# Mutating an antibody Fv against a Spirochaetota molybdopterin oxidoreductase

The target was a molybdopterin oxidoreductase from Spirochaetota, possibly just one domain of it. Its site consisted mostly of loops, with a helical patch alongside.

Target sequence: MNGGRQSEGRELVCIACPVGCRLRVFQEQGEIRVQGNQCEKGDTYGREELLAPRRVVTATVRLAGSALRRLPVKTHRPLPREHITALLTEASRLEVQAPVARGQVLLGDFLGTGVDLVATRTVPAYDR

Starting Fv: VH: QVQLQQSGPGLVKPSGTLSLTCAVSGASISDDDYLSWVRQSPGRGLEWIGGIYESGGANYSPSLKSRVTMSVDQPKNQFSLHLTSVTAADTAVYYCARRYGRNLYWGQGTLVTVSS VL: DIQLTQSPSSLSVSVGDRVTITCRASQAVNYNLAWYQQKPGKAPKLLLYAVHSLQSGVPSRFSGSGSGTDFTLTISSLQPEDFATYYCQHQSVYTFFGGGTKVEIK

Folding the sequences together gives this model.
Amino acid sequence: MNGGRQSEGRELVCIACPVGCRLRVFQEQGEIRVQGNQCEKGDTYGREELLAPRRVVTATVRLAGSALRRLPVKTHRPLPREHITALLTEASRLEVQAPVARGQVLLGDFLGTGVDLVATRTVPAYDR
Amino acid sequence: QVQLQQSGPGLVKPSGTLSLTCAVSGASISDDDYLSWVRQSPGRGLEWIGGIYESGGANYSPSLKSRVTMSVDQPKNQFSLHLTSVTAADTAVYYCARRYGRNLYWGQGTLVTVSS
Amino acid sequence: DIQLTQSPSSLSVSVGDRVTITCRASQAVNYNLAWYQQKPGKAPKLLLYAVHSLQSGVPSRFSGSGSGTDFTLTISSLQPEDFATYYCQHQSVYTFFGGGTKVEIK
Repeated sequence: MNGGRQSEGRELVCIACPVGCRLRVFQEQGEIRVQGNQCEKGDTYGREELLAPRRVVTATVRLAGSALRRLPVKTHRPLPREHITALLTEASRLEVQAPVARGQVLLGDFLGTGVDLVATRTVPAYDR
Repeated sequence: QVQLQQSGPGLVKPSGTLSLTCAVSGASISDDDYLSWVRQSPGRGLEWIGGIYESGGANYSPSLKSRVTMSVDQPKNQFSLHLTSVTAADTAVYYCARRYGRNLYWGQGTLVTVSS
Repeated sequence: DIQLTQSPSSLSVSVGDRVTITCRASQAVNYNLAWYQQKPGKAPKLLLYAVHSLQSGVPSRFSGSGSGTDFTLTISSLQPEDFATYYCQHQSVYTFFGGGTKVEIK
């Protein structure tokens, strides 16, 4: 029984790039392996599909210093579903100061997942 | 396969502008990539300068924010750092970095010396 | 602004020793605490993220623990390739590094 065995694998078609590689994703010696990918995006996609369901999360956060009071935000990549409630809780406590640029990071590397919460629009500072 | 190659002058005069470029090969820069610059001076260790997504949204270190600009040139598959009004305190090895998921890639490092 | 204070700044150890490095944050940090290893002339390498999660390919002799403001990197049995400088790191909107701990051969 040992490092020569592979765990049950899963086959899937990569949707991360236009090539559409057929992937085989499995565990080997305690590590997740992806075969059949032609680029880095396929490797990442295969690993994420094996591990857990993920969702892009959208929300709004408080915004100060502008006419707009709420700033629309999203995760820049899909977040593991089990962390969505924690993200929304942290987002409910966040206050962002204008000006804000689209794509600006508002919460980085959430729970160590490598997923950032980013602004979805640019909002200038507003003085009345 | 993914490689980050830095370029830019290694000597900058005081009050001048430090400009560095990081070229990415083996992958195309996209909105999934968090692109950053980090520097390391003798004795001070690592200092994050800033990070940017391809869409142009950037966060800069508060201590450097007034002097730093980062940009992405997506057609050239490059990103750049500009630091103005430099002094001897800005002498350091500068690294570019790319984060894609949990994959973290670094440039080779560029020693930039600020000297008269 | 969060400051990360590492201790010790350096230590001299032998192969096989148990090594413990601490990182103290000026404010509570719940989860975004990472550890990096750097060898001379090379870029840093990520070892642990989210306090205690091992990066792919990192040996199990490395472990992380802690919560709140106090965090620890432990090397259970030091190997020759582990002589390096170690940095803790916190990321939120901004990224902050600790001052580093140099682990040297005795």

H: and L: mark the antibody's heavy and light chains, numbered sequentially along each. Unprefixed residues belong to the target, so H76 is a target histidine. All structures and outcomes came from computer prediction, and real binding may differ.

At the start, CDR-H3 reached helical E40, K41 and T44, plus loop residues D109 and D116. CDR-H1 and CDR-H2 lay near H76, R77 and V105, while the light chain followed the loop from L106 to G112. Each design was compared with its parent, the best design up to that point.

## H:D31->Y/H:N59->H

H:D31->Y/H:N59->H underperformed the starting Fv in silico by a wide margin. H:D31 in CDR-H1 had only grazed H76, whereas H:N59 in CDR-H2 had rested against V105 and hydrogen-bonded to its backbone. The design had no reliable pose. A histidine ring may not reproduce the amide's bond geometry, but either mutation could have been responsible.

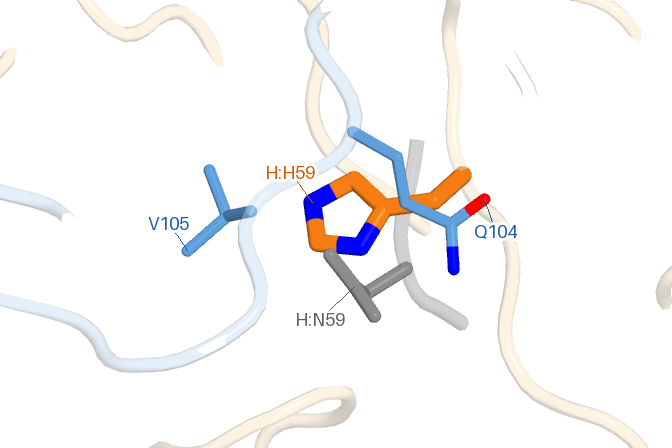
H:N59->H beside Q104 and V105, with the old side chain gray, the new one orange and target residues blue. These views use one predicted model apiece and draw its polar contacts as dashes; only those that persist from model to model count as bonds in the text.

## H:Y53->S

H:Y53->S greatly outperformed its parent in silico. The CDR-H2 tyrosine had hydrogen-bonded to H76 and D116 and lain against both, along with V105 and V118. Serine instead nestled against G103 and bonded to its backbone.

Elsewhere, new hydrogen bonds joined H:D32 to H76, H:N59 to Q104 and H:R99 to the G114 backbone, although H:N103 lost its bond to E40. Despite its many contacts, the ring may have kept neighboring residues from settling onto the target. This design became the parent.

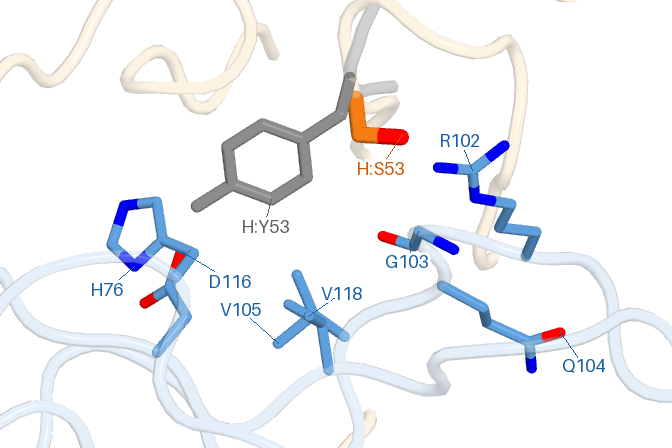
H:Y53->S with H76, G103, V105, D116 and V118.

## H:G57->I/H:Y105->V

The pair H:G57->I/H:Y105->V underperformed in silico and was dropped. In CDR-H2, glycine had skimmed A101 through Q104, and isoleucine now pressed against A101 and Q104. At the end of CDR-H3, valine kept neither the tyrosine's hydrogen bond to E40 nor its packing there.

The pose shifted, bringing L:N30 to R93 and L:A50 to L111 but separating H:S53 from G103. Added bulk, the missing hydroxyl or both could explain the decline.

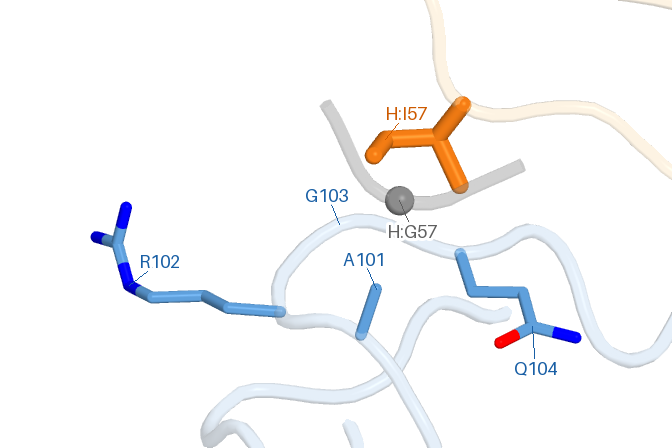
H:G57->I alongside A101 through Q104.

## H:G57->N/H:A58->E

With H:G57->N/H:A58->E, the Fv badly underperformed in silico. Both CDR-H2 residues had made only glancing contact, H:A58 with Q104, and no dependable pose emerged afterward. Larger polar groups might have crowded this loop, but the old contacts offered little explanation.

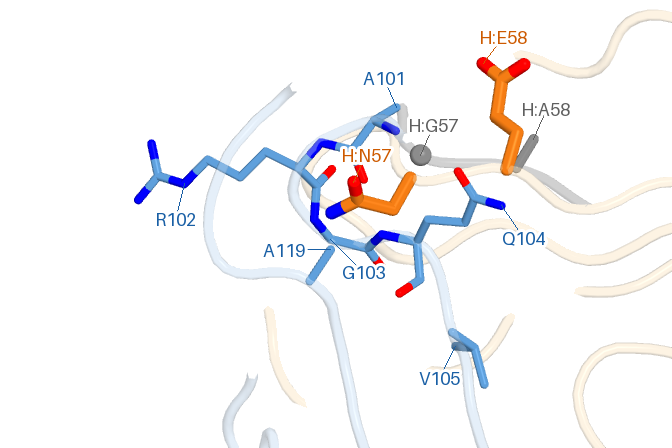
H:G57->N/H:A58->E overlaid on the parent's pose, near A101 through V105.

## H:G57->E/L:Y31->P

H:G57->E/L:Y31->P also underperformed heavily in silico. Glutamate put a charge where glycine had bordered A101 through Q104, and proline replaced a CDR-L1 tyrosine that brushed L111. The complex could not be modelled with confidence. Proline restricts the backbone and might have distorted CDR-L1, though its effect was not isolated.

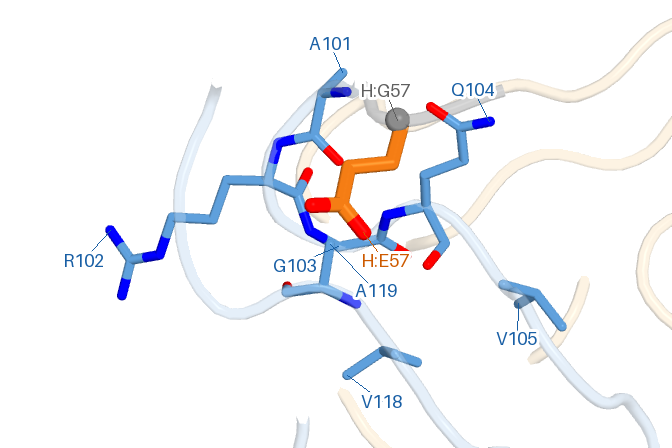
H:G57->E placed on the parent's pose, beside A101 through V105.

## H:R98->L

On its own, H:R98->L underperformed sharply in silico. This CDR-H3 arginine had formed a salt bridge with E40. Leucine offers neither a charge nor a side-chain hydrogen-bond donor, and no reliable pose remained, suggesting that the bridge helped anchor the Fv to the helix.

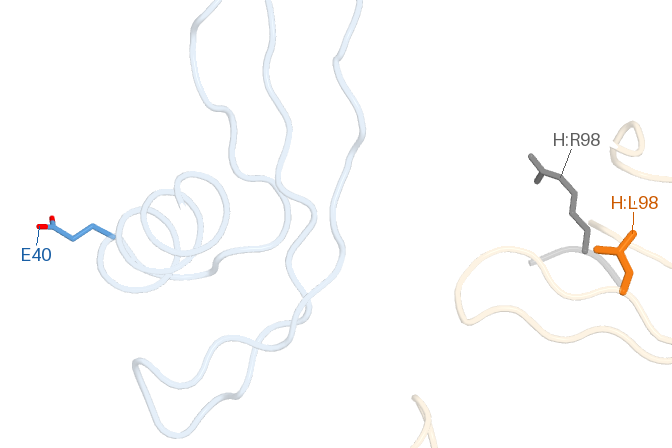
H:R98->L opposite E40.

## H:R99->G

The mutation H:R99->G left the Fv underperforming by a large margin in silico. Arginine had paired with D116 and hydrogen-bonded to the G114 backbone. With glycine, the binding pose was uncertain. Losing both interactions probably mattered, and extra CDR-H3 flexibility may have contributed.

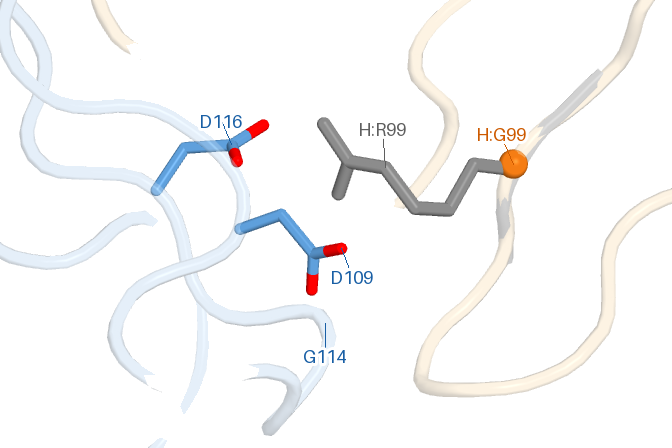
H:R99->G superimposed on the parent's pose, with D109, G114 and D116.

## H:R98->Y/L:S56->E

In silico, H:R98->Y/L:S56->E severely underperformed the parent. Tyrosine removed the positive charge facing E40, while glutamate replaced a CDR-L2 serine that had hydrogen-bonded to E31, potentially setting acid against acid. No trustworthy pose resulted. This fitted the leucine result at H:R98, although the light-chain mutation could also have hurt.

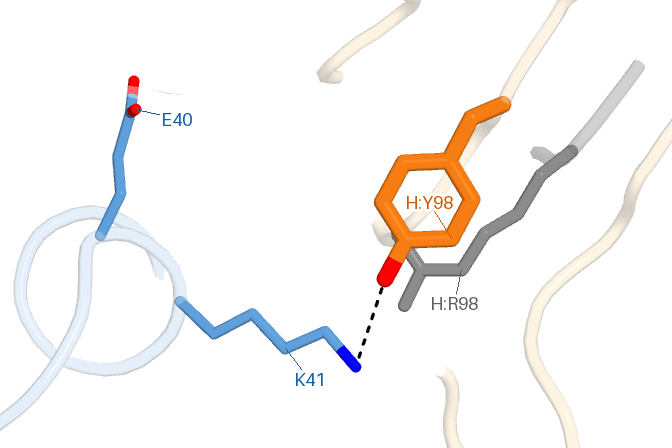
H:R98->Y near E40 and K41.

## H:G57->Q/H:Y105->H

Combining H:G57->Q/H:Y105->H gave a design that underperformed markedly in silico. Glutamine added length beside A101 through Q104, and histidine shortened the aromatic side chain that had bonded to E40. Without a credible pose, neither crowding nor a lost hydrogen bond could be confirmed. The H:Y53->S design remained the parent.

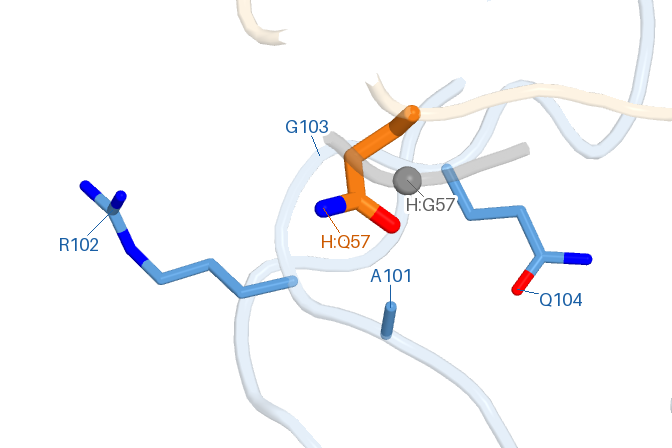
H:G57->Q next to A101 through Q104.

## L:Q91->K/L:V93->Q

L:Q91->K/L:V93->Q outperformed the parent in silico. Within CDR-L3, L:Q91 had leaned on G108, whereas lysine packed against D109 and formed a salt bridge with it. L:Q93 kept valine's packing on L106 and added a hydrogen bond between the two backbones.

Charge pairing and backbone recognition plausibly outweighed the heavy chain's lost contacts with H76, G103 and T44. Neither mutation was tested alone, and both were carried forward.

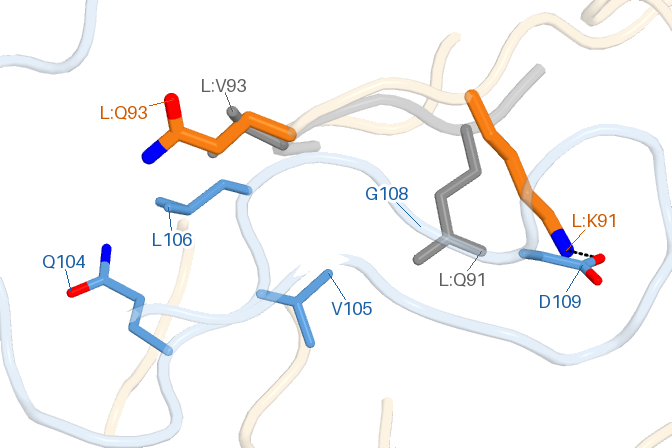
L:Q91->K/L:V93->Q with L106, G108 and D109.

## H:D32->S/H:G57->N

Against the new parent, H:D32->S/H:G57->N greatly underperformed in silico. H:D32 in CDR-H1 had lightly touched H76 and R77. Serine packed against R77 and hydrogen-bonded to it, H:D31 gained a salt bridge there, and H:N57 met G103 where glycine had grazed A101 and Q104.

However, H:N59 lost its bond to Q104, and packing disappeared between H:R102 and T113 and between L:K91 and D109. Those losses may have outweighed the gains, though the contacts did not clearly explain so large a drop.

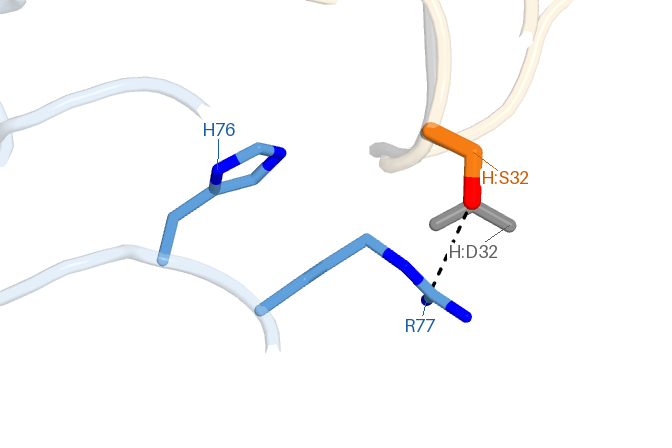
H:D32->S near H76 and R77, with the parent laid onto the new pose.

## H:G57->A/L:N32->Q

The design carrying H:G57->A/L:N32->Q outperformed its parent in silico. Alanine turned glycine's faint contact with Q104 into packing. In CDR-L1, asparagine had bonded to the L111 backbone; the longer glutamine kept that bond, added one to the G108 backbone and lay against F110.

A methyl group may have fitted where larger side chains had not, and the extra reach seemed to suit the loop's exposed backbone. The pair shared the credit and passed into the next parent.

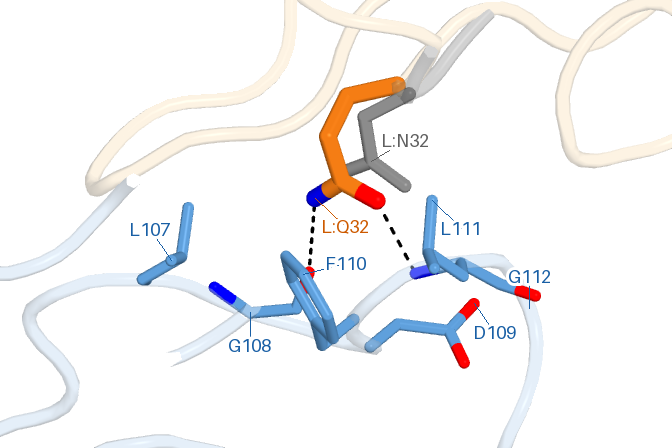
L:N32->Q with G108, F110 and L111, the parent superimposed on the new pose.

## H:S30->D

H:S30->D performed about the same as its parent in silico. The CDR-H1 serine had scarcely reached K41. Aspartate packed against it and formed a salt bridge, and H:D31 gained one too, but H:Y100 lost its packing on K41. The exchange apparently brought no net benefit and was not kept.

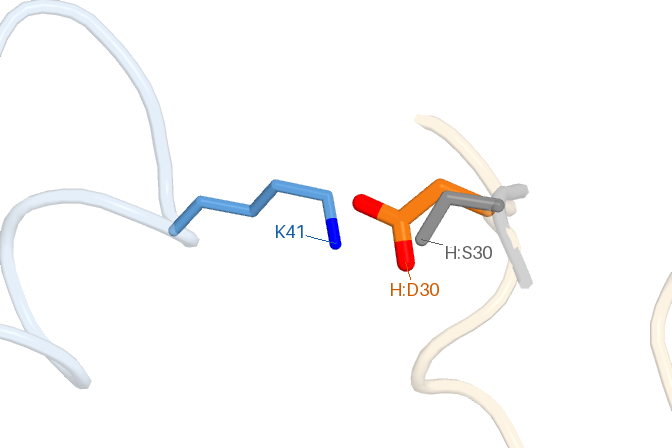
H:S30->D facing K41.

## H:Y34->R/H:N59->Y

H:Y34->R/H:N59->Y underperformed substantially in silico. H:Y34 in CDR-H1 had rested on V105; arginine kept that contact, hydrogen-bonded to H76 and formed a salt bridge with D116. H:Y59 lay against Q104 and V105 but lacked asparagine's hydrogen bonds to them.

Packing of H:D32 on R77, H:A57 on Q104 and L:K91 on D109 also disappeared. The lost bonds may have been costly, or a second arginine near D116 may have been poorly accommodated.

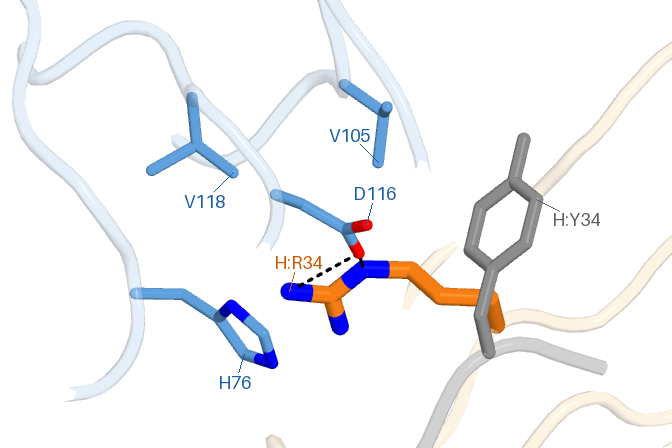
H:Y34->R among H76, V105, D116 and V118.

## The best design and what the target wants

The best design combined H:Y53->S/H:G57->A/L:N32->Q/L:Q91->K/L:V93->Q. It far outperformed the starting Fv in silico, with a confidently predicted interface.

Final Fv: VH: QVQLQQSGPGLVKPSGTLSLTCAVSGASISDDDYLSWVRQSPGRGLEWIGGISESGAANYSPSLKSRVTMSVDQPKNQFSLHLTSVTAADTAVYYCARRYGRNLYWGQGTLVTVSS VL: DIQLTQSPSSLSVSVGDRVTITCRASQAVNYQLAWYQQKPGKAPKLLLYAVHSLQSGVPSRFSGSGSGTDFTLTISSLQPEDFATYYCQHKSQYTFFGGGTKVEIK

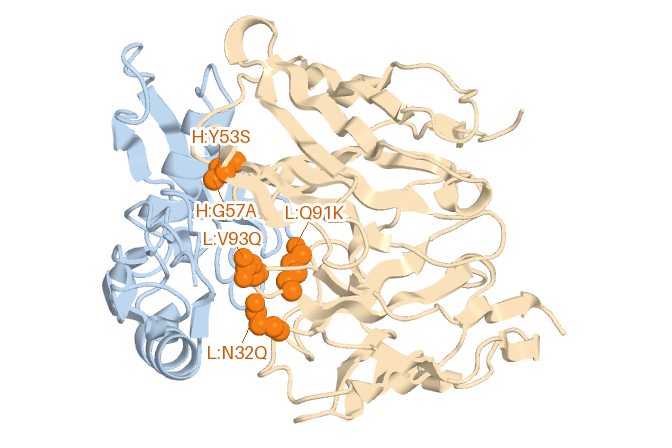
The final complex, with the target pale blue, the Fv pale orange and mutated side chains as orange spheres.

The predictions favored positive side chains facing the target's acids: H:R98 at E40 and H:R99 at D116, each supported by a single mutation, and probably L:K91 at D109. The best model also kept H:D32 paired with R77, H:Y34 on V105, and H:Y100 and H:Y105 against the helix around E40.

Along G103 through G114, the predictions favored hydrogen bonds to the target's backbone, as made by H:N59, H:R102, L:Q32, L:S92 and L:Q93. CDR-H2 did best with small residues, namely serine at H:53 and glycine or alanine at H:57.

They argued against removing H:R98 or H:R99. Larger residues at H:57 and rings at H:59 also looked unfavorable, though these were only tried alongside other mutations. Extra salt bridges brought no predicted gain at K41 or D116, where they came with the loss of existing contacts.